# Mutating a minibinder against a Pedobacter lipocalin-like protein

The target was a lipocalin-like domain-containing protein from Pedobacter.

Target sequence: MKKALLILFVAVASLTACKKDPEDKLQGRWNLTKAYFVESTNGTKTSEHNETYEKGDLYVVFDGNKISVYEDGELDDNGTFTATGNSITIKSNNGEEETNQLRWNSKKEFVITSEGTDVIGNTTYVYKSEMTFNKD

Starting minibinder sequence: MSGRKKTLEEILENIEEIAEKLKRKEGGGPSLNIDLYLFRMRILSRKLMEILDPEEIERIKDSMYEAIKGNPKAAEKFVEELKKIYEEMQ

Backbone model:
Amino acid sequence: MKKALLILFVAVASLTACKKDPEDKLQGRWNLTKAYFVESTNGTKTSEHNETYEKGDLYVVFDGNKISVYEDGELDDNGTFTATGNSITIKSNNGEEETNQLRWNSKKEFVITSEGTDVIGNTTYVYKSEMTFNKD
Amino acid sequence: MSGRKKTLEEILENIEEIAEKLKRKEGGGPSLNIDLYLFRMRILSRKLMEILDPEEIERIKDSMYEAIKGNPKAAEKFVEELKKIYEEMQ
Repeated sequence: MKKALLILFVAVASLTACKKDPEDKLQGRWNLTKAYFVESTNGTKTSEHNETYEKGDLYVVFDGNKISVYEDGELDDNGTFTATGNSITIKSNNGEEETNQLRWNSKKEFVITSEGTDVIGNTTYVYKSEMTFNKD
Repeated sequence: MSGRKKTLEEILENIEEIAEKLKRKEGGGPSLNIDLYLFRMRILSRKLMEILDPEEIERIKDSMYEAIKGNPKAAEKFVEELKKIYEEMQ
């Protein structure tokens, strides 16, 4: 009886482990390779900026539930994270959380998108970014 | 309040928000939004230069350039200098 229960428990754990969580897809090192920024008003683009990056300029490492950000080869920051199929939430050391949209272009490429606004006079300016990461 | 002063007030409020975000990042953990905040800072600084005269620009130029690069202390100084200019405006 105890031997059969132990065997069943192992089989259940194995089946659960076969299901890939979004966090599992993120594991490892990812280089920032491209960034796109745009300012718009009333649906009309008013400013934009594109940047490209070399391998190692900025990279993130996901290890278990931990995220670490490296800039120019040096640890810049770290925290914890969770993810869904279309979002990533980063929890800072002071308990603040930041959630960004996450889009997968392939198993080796994801894009983080963000949005912000500024109000100046009677005009609302909308800012958007797309930051592309490639698996190291 | 003049149009120029009102516009400066609104730009300053947005720059102050960004400066506070940069300050909280110090020891607060990673942020994937920080580059968007820096893009906003660059654009707001450009709009600011459209309404300030050359003497006012020279007063804030050094702190503004370092704040655009994401230096939290420079961003705090930038806000302080803009507040002084705001208080001096007609």

All structures and binding outcomes described here were computed, and none was measured in an experiment.

1. The G28Y variant showed essentially unchanged predicted binding relative to its parent, the best design so far. In the loop between binder helices 1 and 2, G28 had formed a backbone-to-backbone hydrogen bond with target N93. Tyrosine lost that bond and only grazed target S92, while binder Y37 gained a hydrogen bond to target E98. The loss and gain may have offset each other, and the starting design remained the parent.

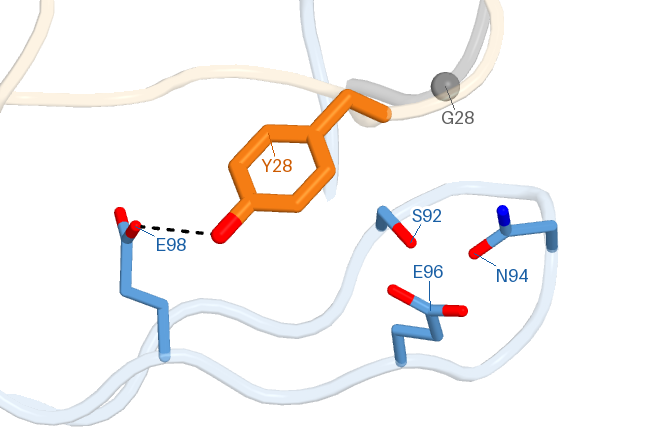
G28Y, with the old residue in gray, the new one in orange, and target S92, N94, E96 and E98 in blue. Each close-up shows one of several predicted models, with close polar atoms joined by dashes; some don't hold up in repeat predictions, and the text doesn't count them.

2. In this round, E10L lowered predicted binding. The glutamate, in helix 1, had rested against target I120 and hydrogen-bonded to the backbone of target G121. Leucine kept the packing but had no polar group to offer this target loop. Binder R40 also lost its hydrogen bond to the target T117 backbone, and binder K47 left target I120. A purely hydrophobic side chain seemed a poor fit here, and glutamate was kept.

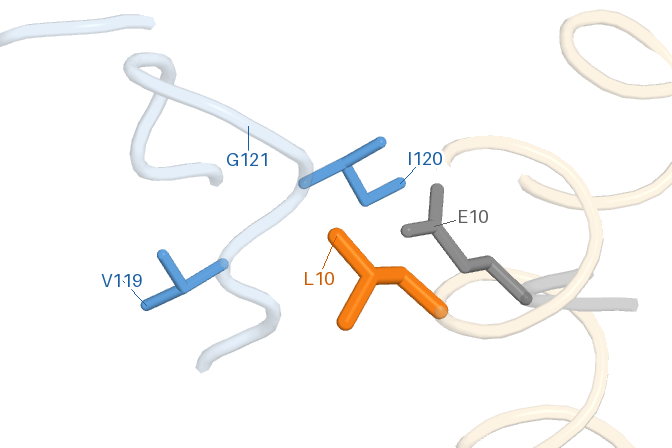
E10L beside target V119, I120 and G121.

3. With S31G applied, binding to the target was predicted to be reduced. The serine hydroxyl in the binder loop had hydrogen-bonded to target E98, whereas glycine made no lasting contact. Neighboring binder P30 came away from target G79 and I90, and the bond from binder R40 to target T117 was lost. Removing an anchor while adding backbone flexibility probably loosened the loop. The parent was unchanged.

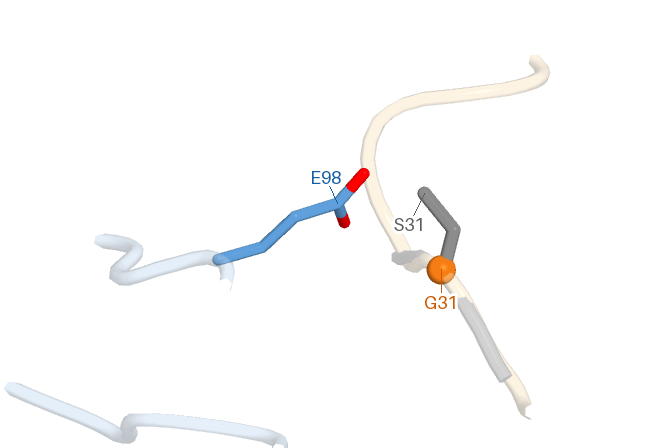
S31G with target E98.

4. Predicted binding by the L32Y variant trailed that of the parent by a wide margin. Loop residue L32 had lain against target I90 and I112, with its backbone hydrogen-bonded to target E98. The variant could not be placed on the target with confidence, so its contacts were unknown. A rigid ring with a polar tip may have been too large for this hydrophobic spot, and the mutation was discarded.

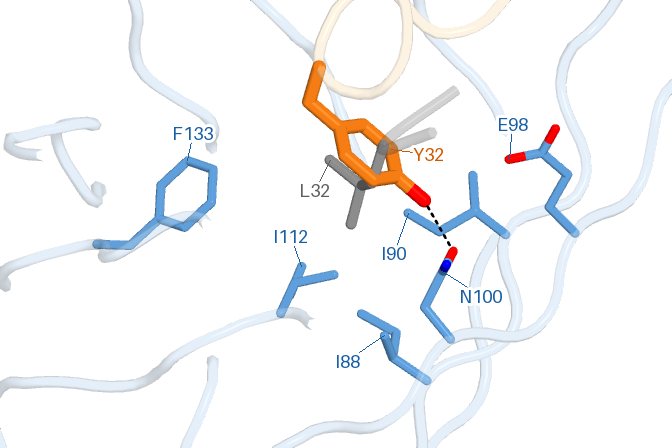
L32Y among target I88, I90, I112 and F133.

5. The L36E variant showed poorer predicted binding. From helix 2, leucine had covered target S114, E115, Y127, K128 and S129, spanning two strands. Glutamate hydrogen-bonded to S114 and still touched E115, but gave up the rest. Binder N33 lost its own bond to S114, and binder R40 its bond to target T117. The new polar contact apparently could not repay the lost packing and the cost of partly burying a charge, so leucine stayed.

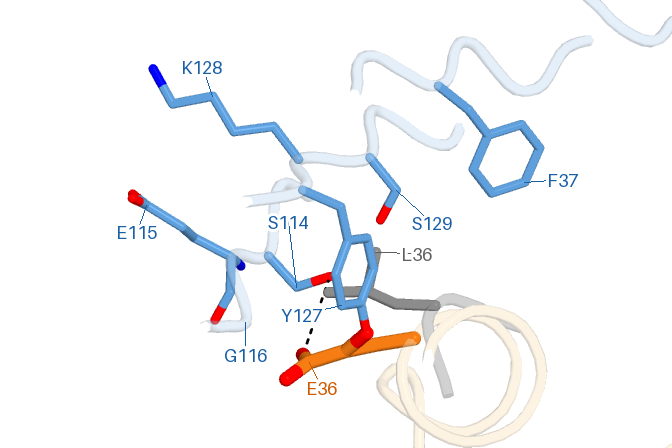
L36E with target S114, E115, Y127, K128 and S129.

6. Here E10F sharply lowered predicted binding. No reliable bound arrangement emerged, leaving no new contacts to compare with those of glutamate at target I120 and G121. Like leucine, phenylalanine has no side-chain group for a conventional hydrogen bond, which may have contributed, although this did not explain the size of the drop. The starting design was again retained.

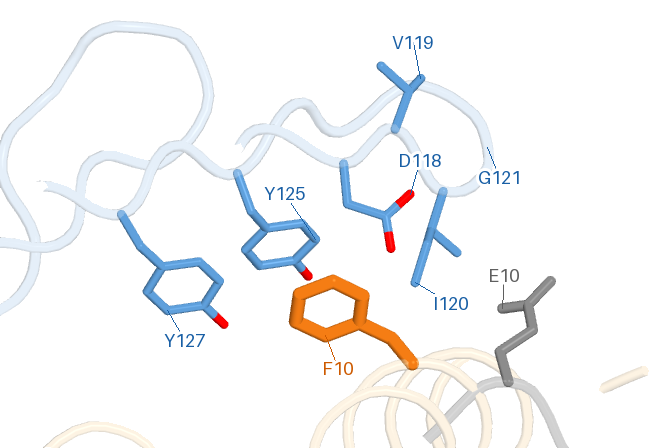
E10F near target I120, G121 and Y125.

7. With N14H applied, modelled binding was enhanced. In helix 1, asparagine had packed against target D118 and hydrogen-bonded to the target V119 backbone. Histidine did both and added a hydrogen bond to D118, plausibly because its ring presented a donor within reach of the acid. The gain came despite lost contacts between binder P30, R40 and K47 and target V69, T117 and I120, respectively. The R40 bond to T117 was therefore unlikely to be essential. N14H became the parent.

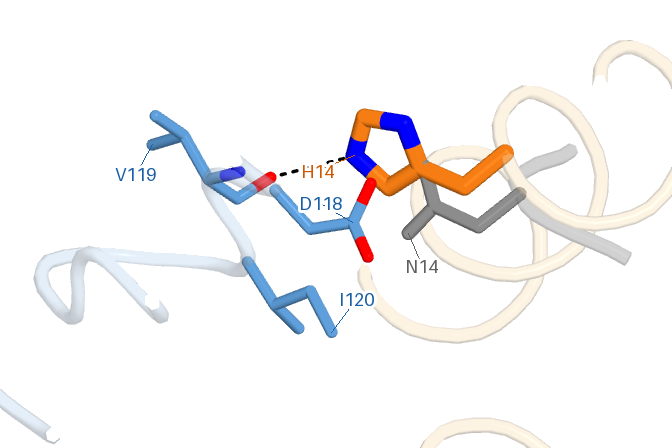
N14H alongside target D118, V119 and I120.

8. Predicted binding by the D35P variant surpassed that of the parent. Aspartate, in the first turn of helix 2, had touched target F37 in that parent. Proline packed against both F37 and target M131, and binder K47 regained contact with target I120. A nonpolar ring probably suited these hydrophobic partners better than a carboxylate, and proline is often tolerated at the start of a helix, where its missing amide hydrogen costs little. D35P was carried forward with N14H.

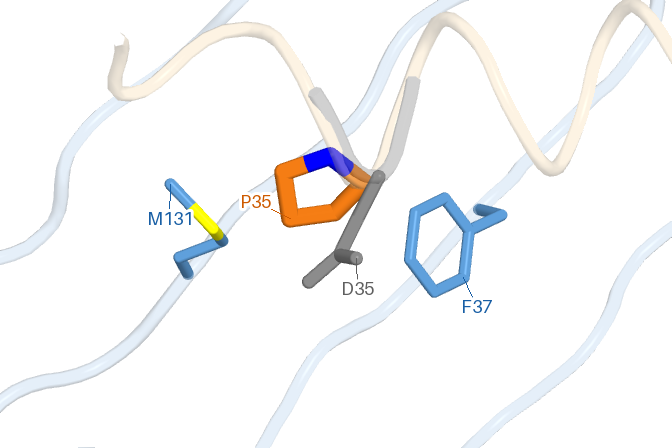
D35P with target F37 and M131.

9. The I43M variant showed better predicted binding. Isoleucine in helix 2 had contacted only target Y127, while methionine kept that contact and also reached target E39. Its longer, unbranched side chain presumably lay more easily across the two strands, and methionine also tends to favor helices more than isoleucine does. The parent now carried N14H/D35P/I43M.

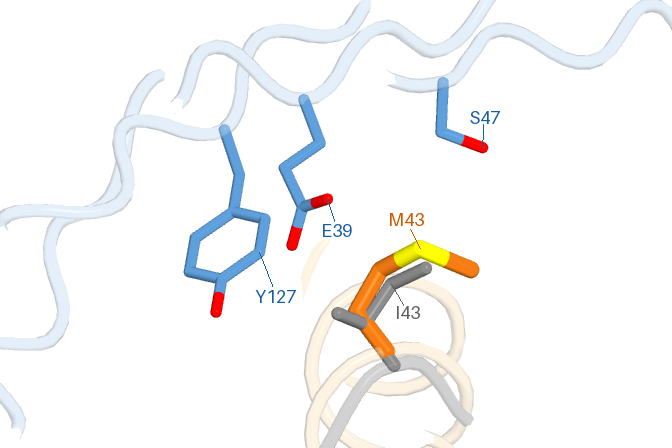
I43M with target E39, S47 and Y127.

10. Here G29D kept predicted binding about steady. The backbone of this loop glycine had hydrogen-bonded to target D77, whereas aspartate lost the bond and leaned against target S92. Trading one contact for another suggested some latitude in this part of the loop, even for an acid near an acidic surface. Without a clear gain, the mutation was not adopted.

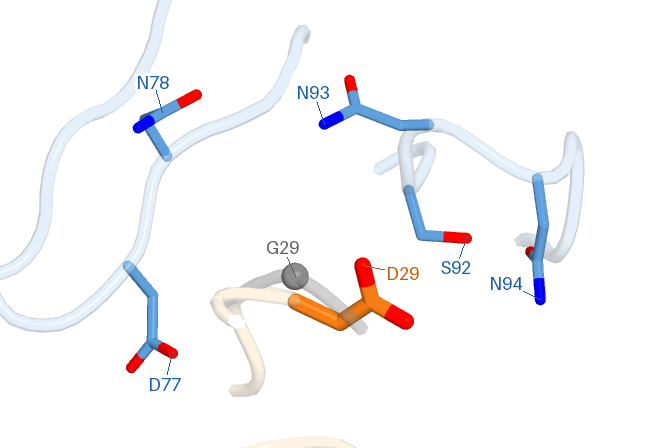
G29D near target D77, N78 and S92.

11. With E10D applied, binding was expected to be maintained. Although shorter by one methylene group, aspartate reproduced both the packing against target I120 and the hydrogen bond to the target G121 backbone. The exact reach of the acid seemed to matter little, and the parent kept E10.

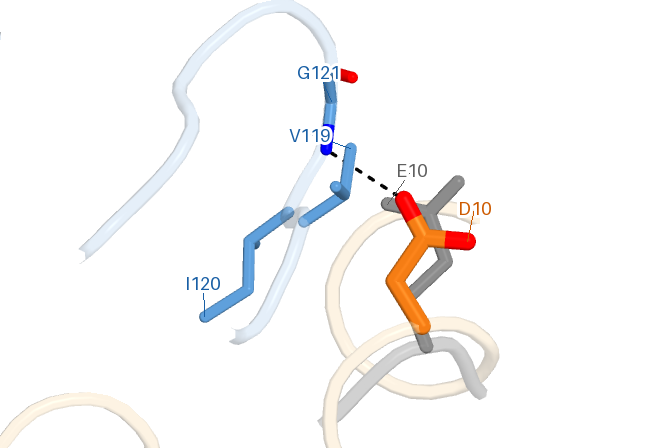
E10D beside target I120 and G121.

12. Predicted binding by the E10Y variant resembled that of the parent. Tyrosine packed against target I120 and G121 without the hydrogen bond that glutamate had made, and binder K25 lost its salt bridge to target D76. Neither the G121 bond nor a negative charge was thus indispensable, and an aromatic ring could fit. The tolerated residues at position 10 all had polar ends, which may suit a partly exposed site, but leucine and phenylalanine had been tested in an earlier parent, so the comparison was imperfect. E10Y was set aside.

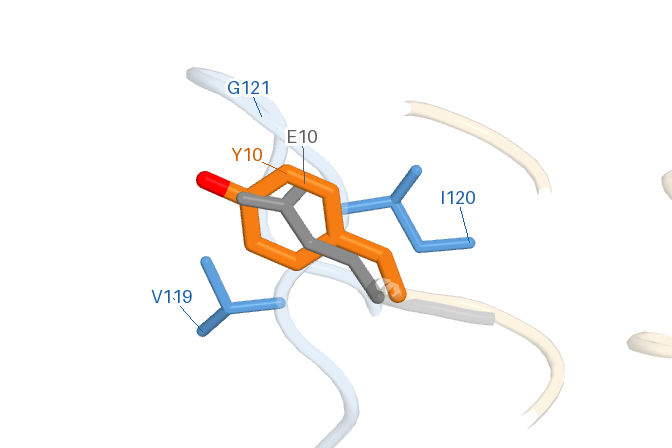
E10Y next to target V119, I120 and G121.

13. The G28Y variant, now made from the N14H/D35P/I43M parent, again showed little change in predicted binding. In this parent, G28 only brushed target D77, S92, N93 and N94. Tyrosine packed against N94 and formed the backbone hydrogen bond with N93 that it had lost in round 1. Since the outcome was similar either way, that bond probably contributed little. Glycine was retained.

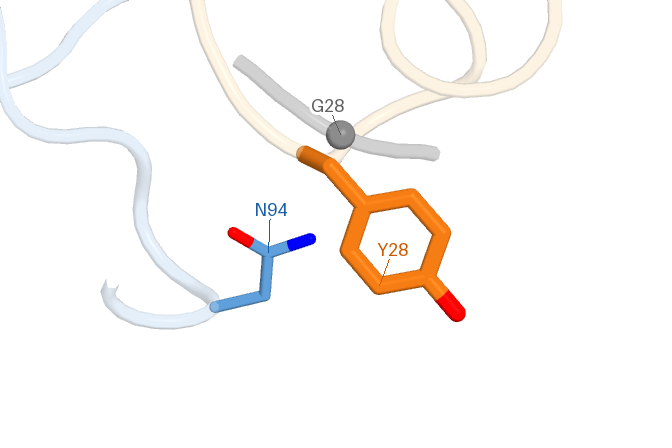
G28Y with target N94.

14. In this round, L32G left predicted binding roughly level. Glycine gave up the packing against target I90 and I112 and only skimmed target E98, N100 and S114. Binder K25 exchanged its salt bridge with target D76 for one with E98, and binder G28 gained a backbone bond to target N93. Binder P30 lost contact with target G79, and binder Y37 its bond to E98. These shifts may have compensated for the missing leucine. Taken with round 4, the result suggested that excess bulk mattered more than an empty space. L32 stayed in the parent.

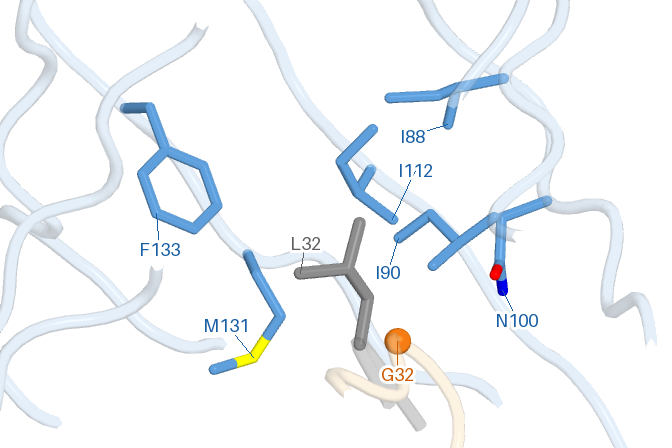
L32G among target I90, N100, I112 and F133.

15. With L36I applied, modelled binding was maintained. Isoleucine covered the same target residues as leucine: S114, E115, Y127, K128 and S129. Set beside the decline with glutamate, this implied that the site favored a nonpolar side chain of about this size and was less sensitive to its branching. The parent was kept.

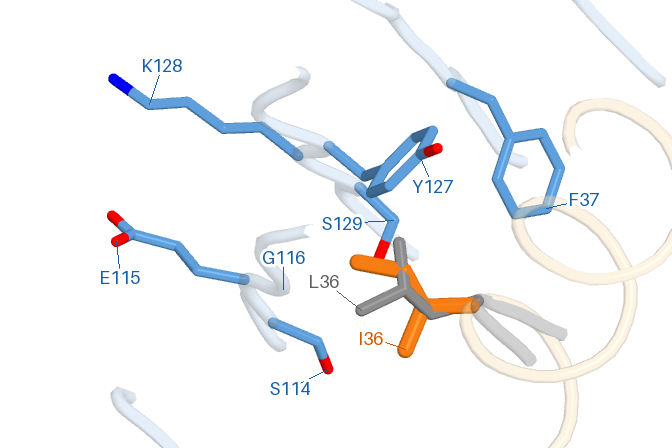
L36I with target S114, E115, Y127 and S129.

16. Predicted binding by the R40K variant trailed that of the parent. Lysine in helix 2 preserved both the salt bridge to target D118 and the packing against target Y127, so the direct contacts did not explain the decline. Nearby, however, binder L44 lost contact with D118. The broad, flat guanidinium group of arginine may have organized this patch better than the compact amine of lysine. R40 was retained.

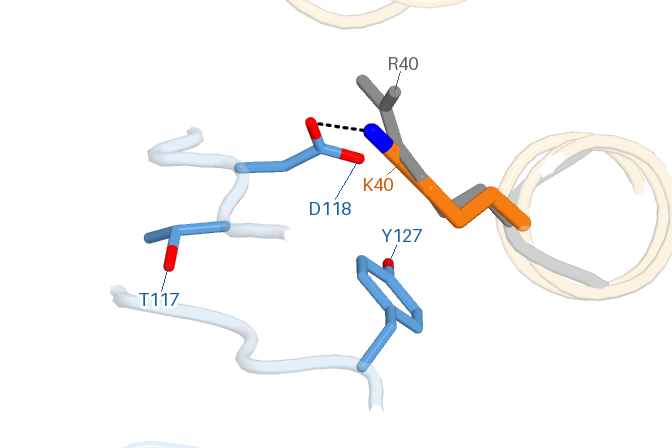
R40K with target T117, D118 and Y127.

17. The M43R variant showed about the same predicted binding as the parent. Arginine packed against target E39 and Y127, as methionine had, and added a salt bridge to E39. The cost of stripping water from the charges may have cancelled that benefit, and binder K47 already offered E39 a partner. Long, flexible reach appeared to be the useful feature shared by both residues. M43 remained.

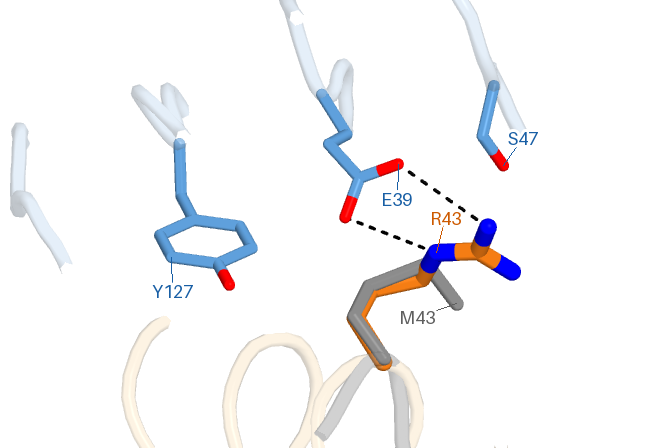
M43R with target E39, S47 and Y127.

18. Here F39W held predicted binding about steady. Phenylalanine in helix 2 had packed against target F37, V38, E39 and Y127. Tryptophan left E39 but kept the others, extended to target S47, E48 and H49, and hydrogen-bonded to the V38 backbone. The surface apparently had room for a larger ring, though the contacts did not show why wider coverage brought no gain. The mutation was not carried forward.

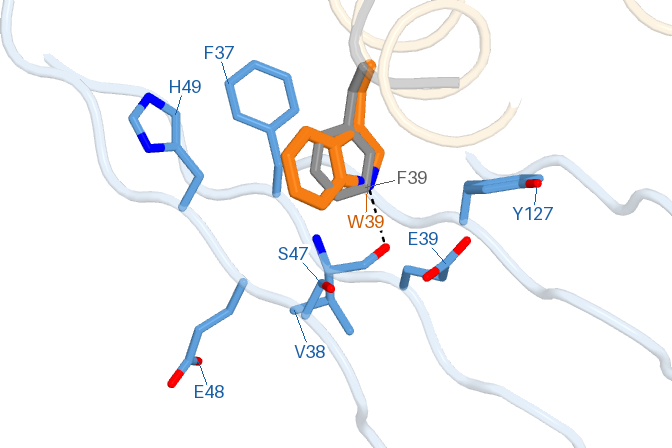
F39W among target F37, V38, S47, H49 and Y127.

The best design overall was N14H/D35P/I43M, from round 9. Its predicted binding was far better than that of the starting design, and its interface was modelled with confidence.

Final minibinder sequence: MSGRKKTLEEILEHIEEIAEKLKRKEGGGPSLNIPLYLFRMRMLSRKLMEILDPEEIERIKDSMYEAIKGNPKAAEKFVEELKKIYEEMQ

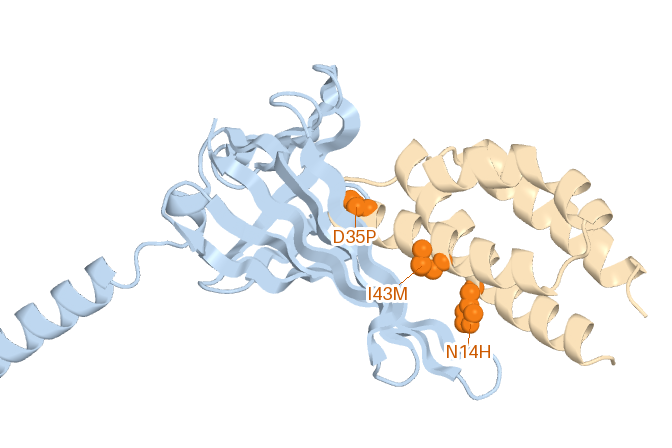
The whole final complex, with the target in pale blue, the binder in pale orange, and the N14H, D35P and I43M side chains as orange spheres.

Against this target, the predictions favored a binder whose helix 2 laid nonpolar surface across the strands bearing target F37, Y127 and M131. On the binder, that meant proline over aspartate at 35, leucine or isoleucine at 36, and a long, flexible methionine or arginine at 43. Both aromatic residues examined at 39 served similarly.

Around that packing, the predictions favored specific partners for the target's acids. Binder H14 and R40 engaged target D118, and binder S31 held target E98 while P30 seated the loop against the strands. Binder N33 and Y37 also bonded to E98, and binder R24, K25 and K47 formed salt bridges, but these positions were never mutated, so their importance remained untested. Binder position 10 accepted glutamate, aspartate or tyrosine, and positions 28 and 29 tolerated the side chains introduced there.

The predictions argued against leucine or phenylalanine at binder position 10, glycine at 31, bulky tyrosine at 32, glutamate at 36, and lysine in place of R40. Extra contacts alone did not assure a predicted gain, which seemed to come when a side chain kept its existing partners and reached a further one with compatible chemistry.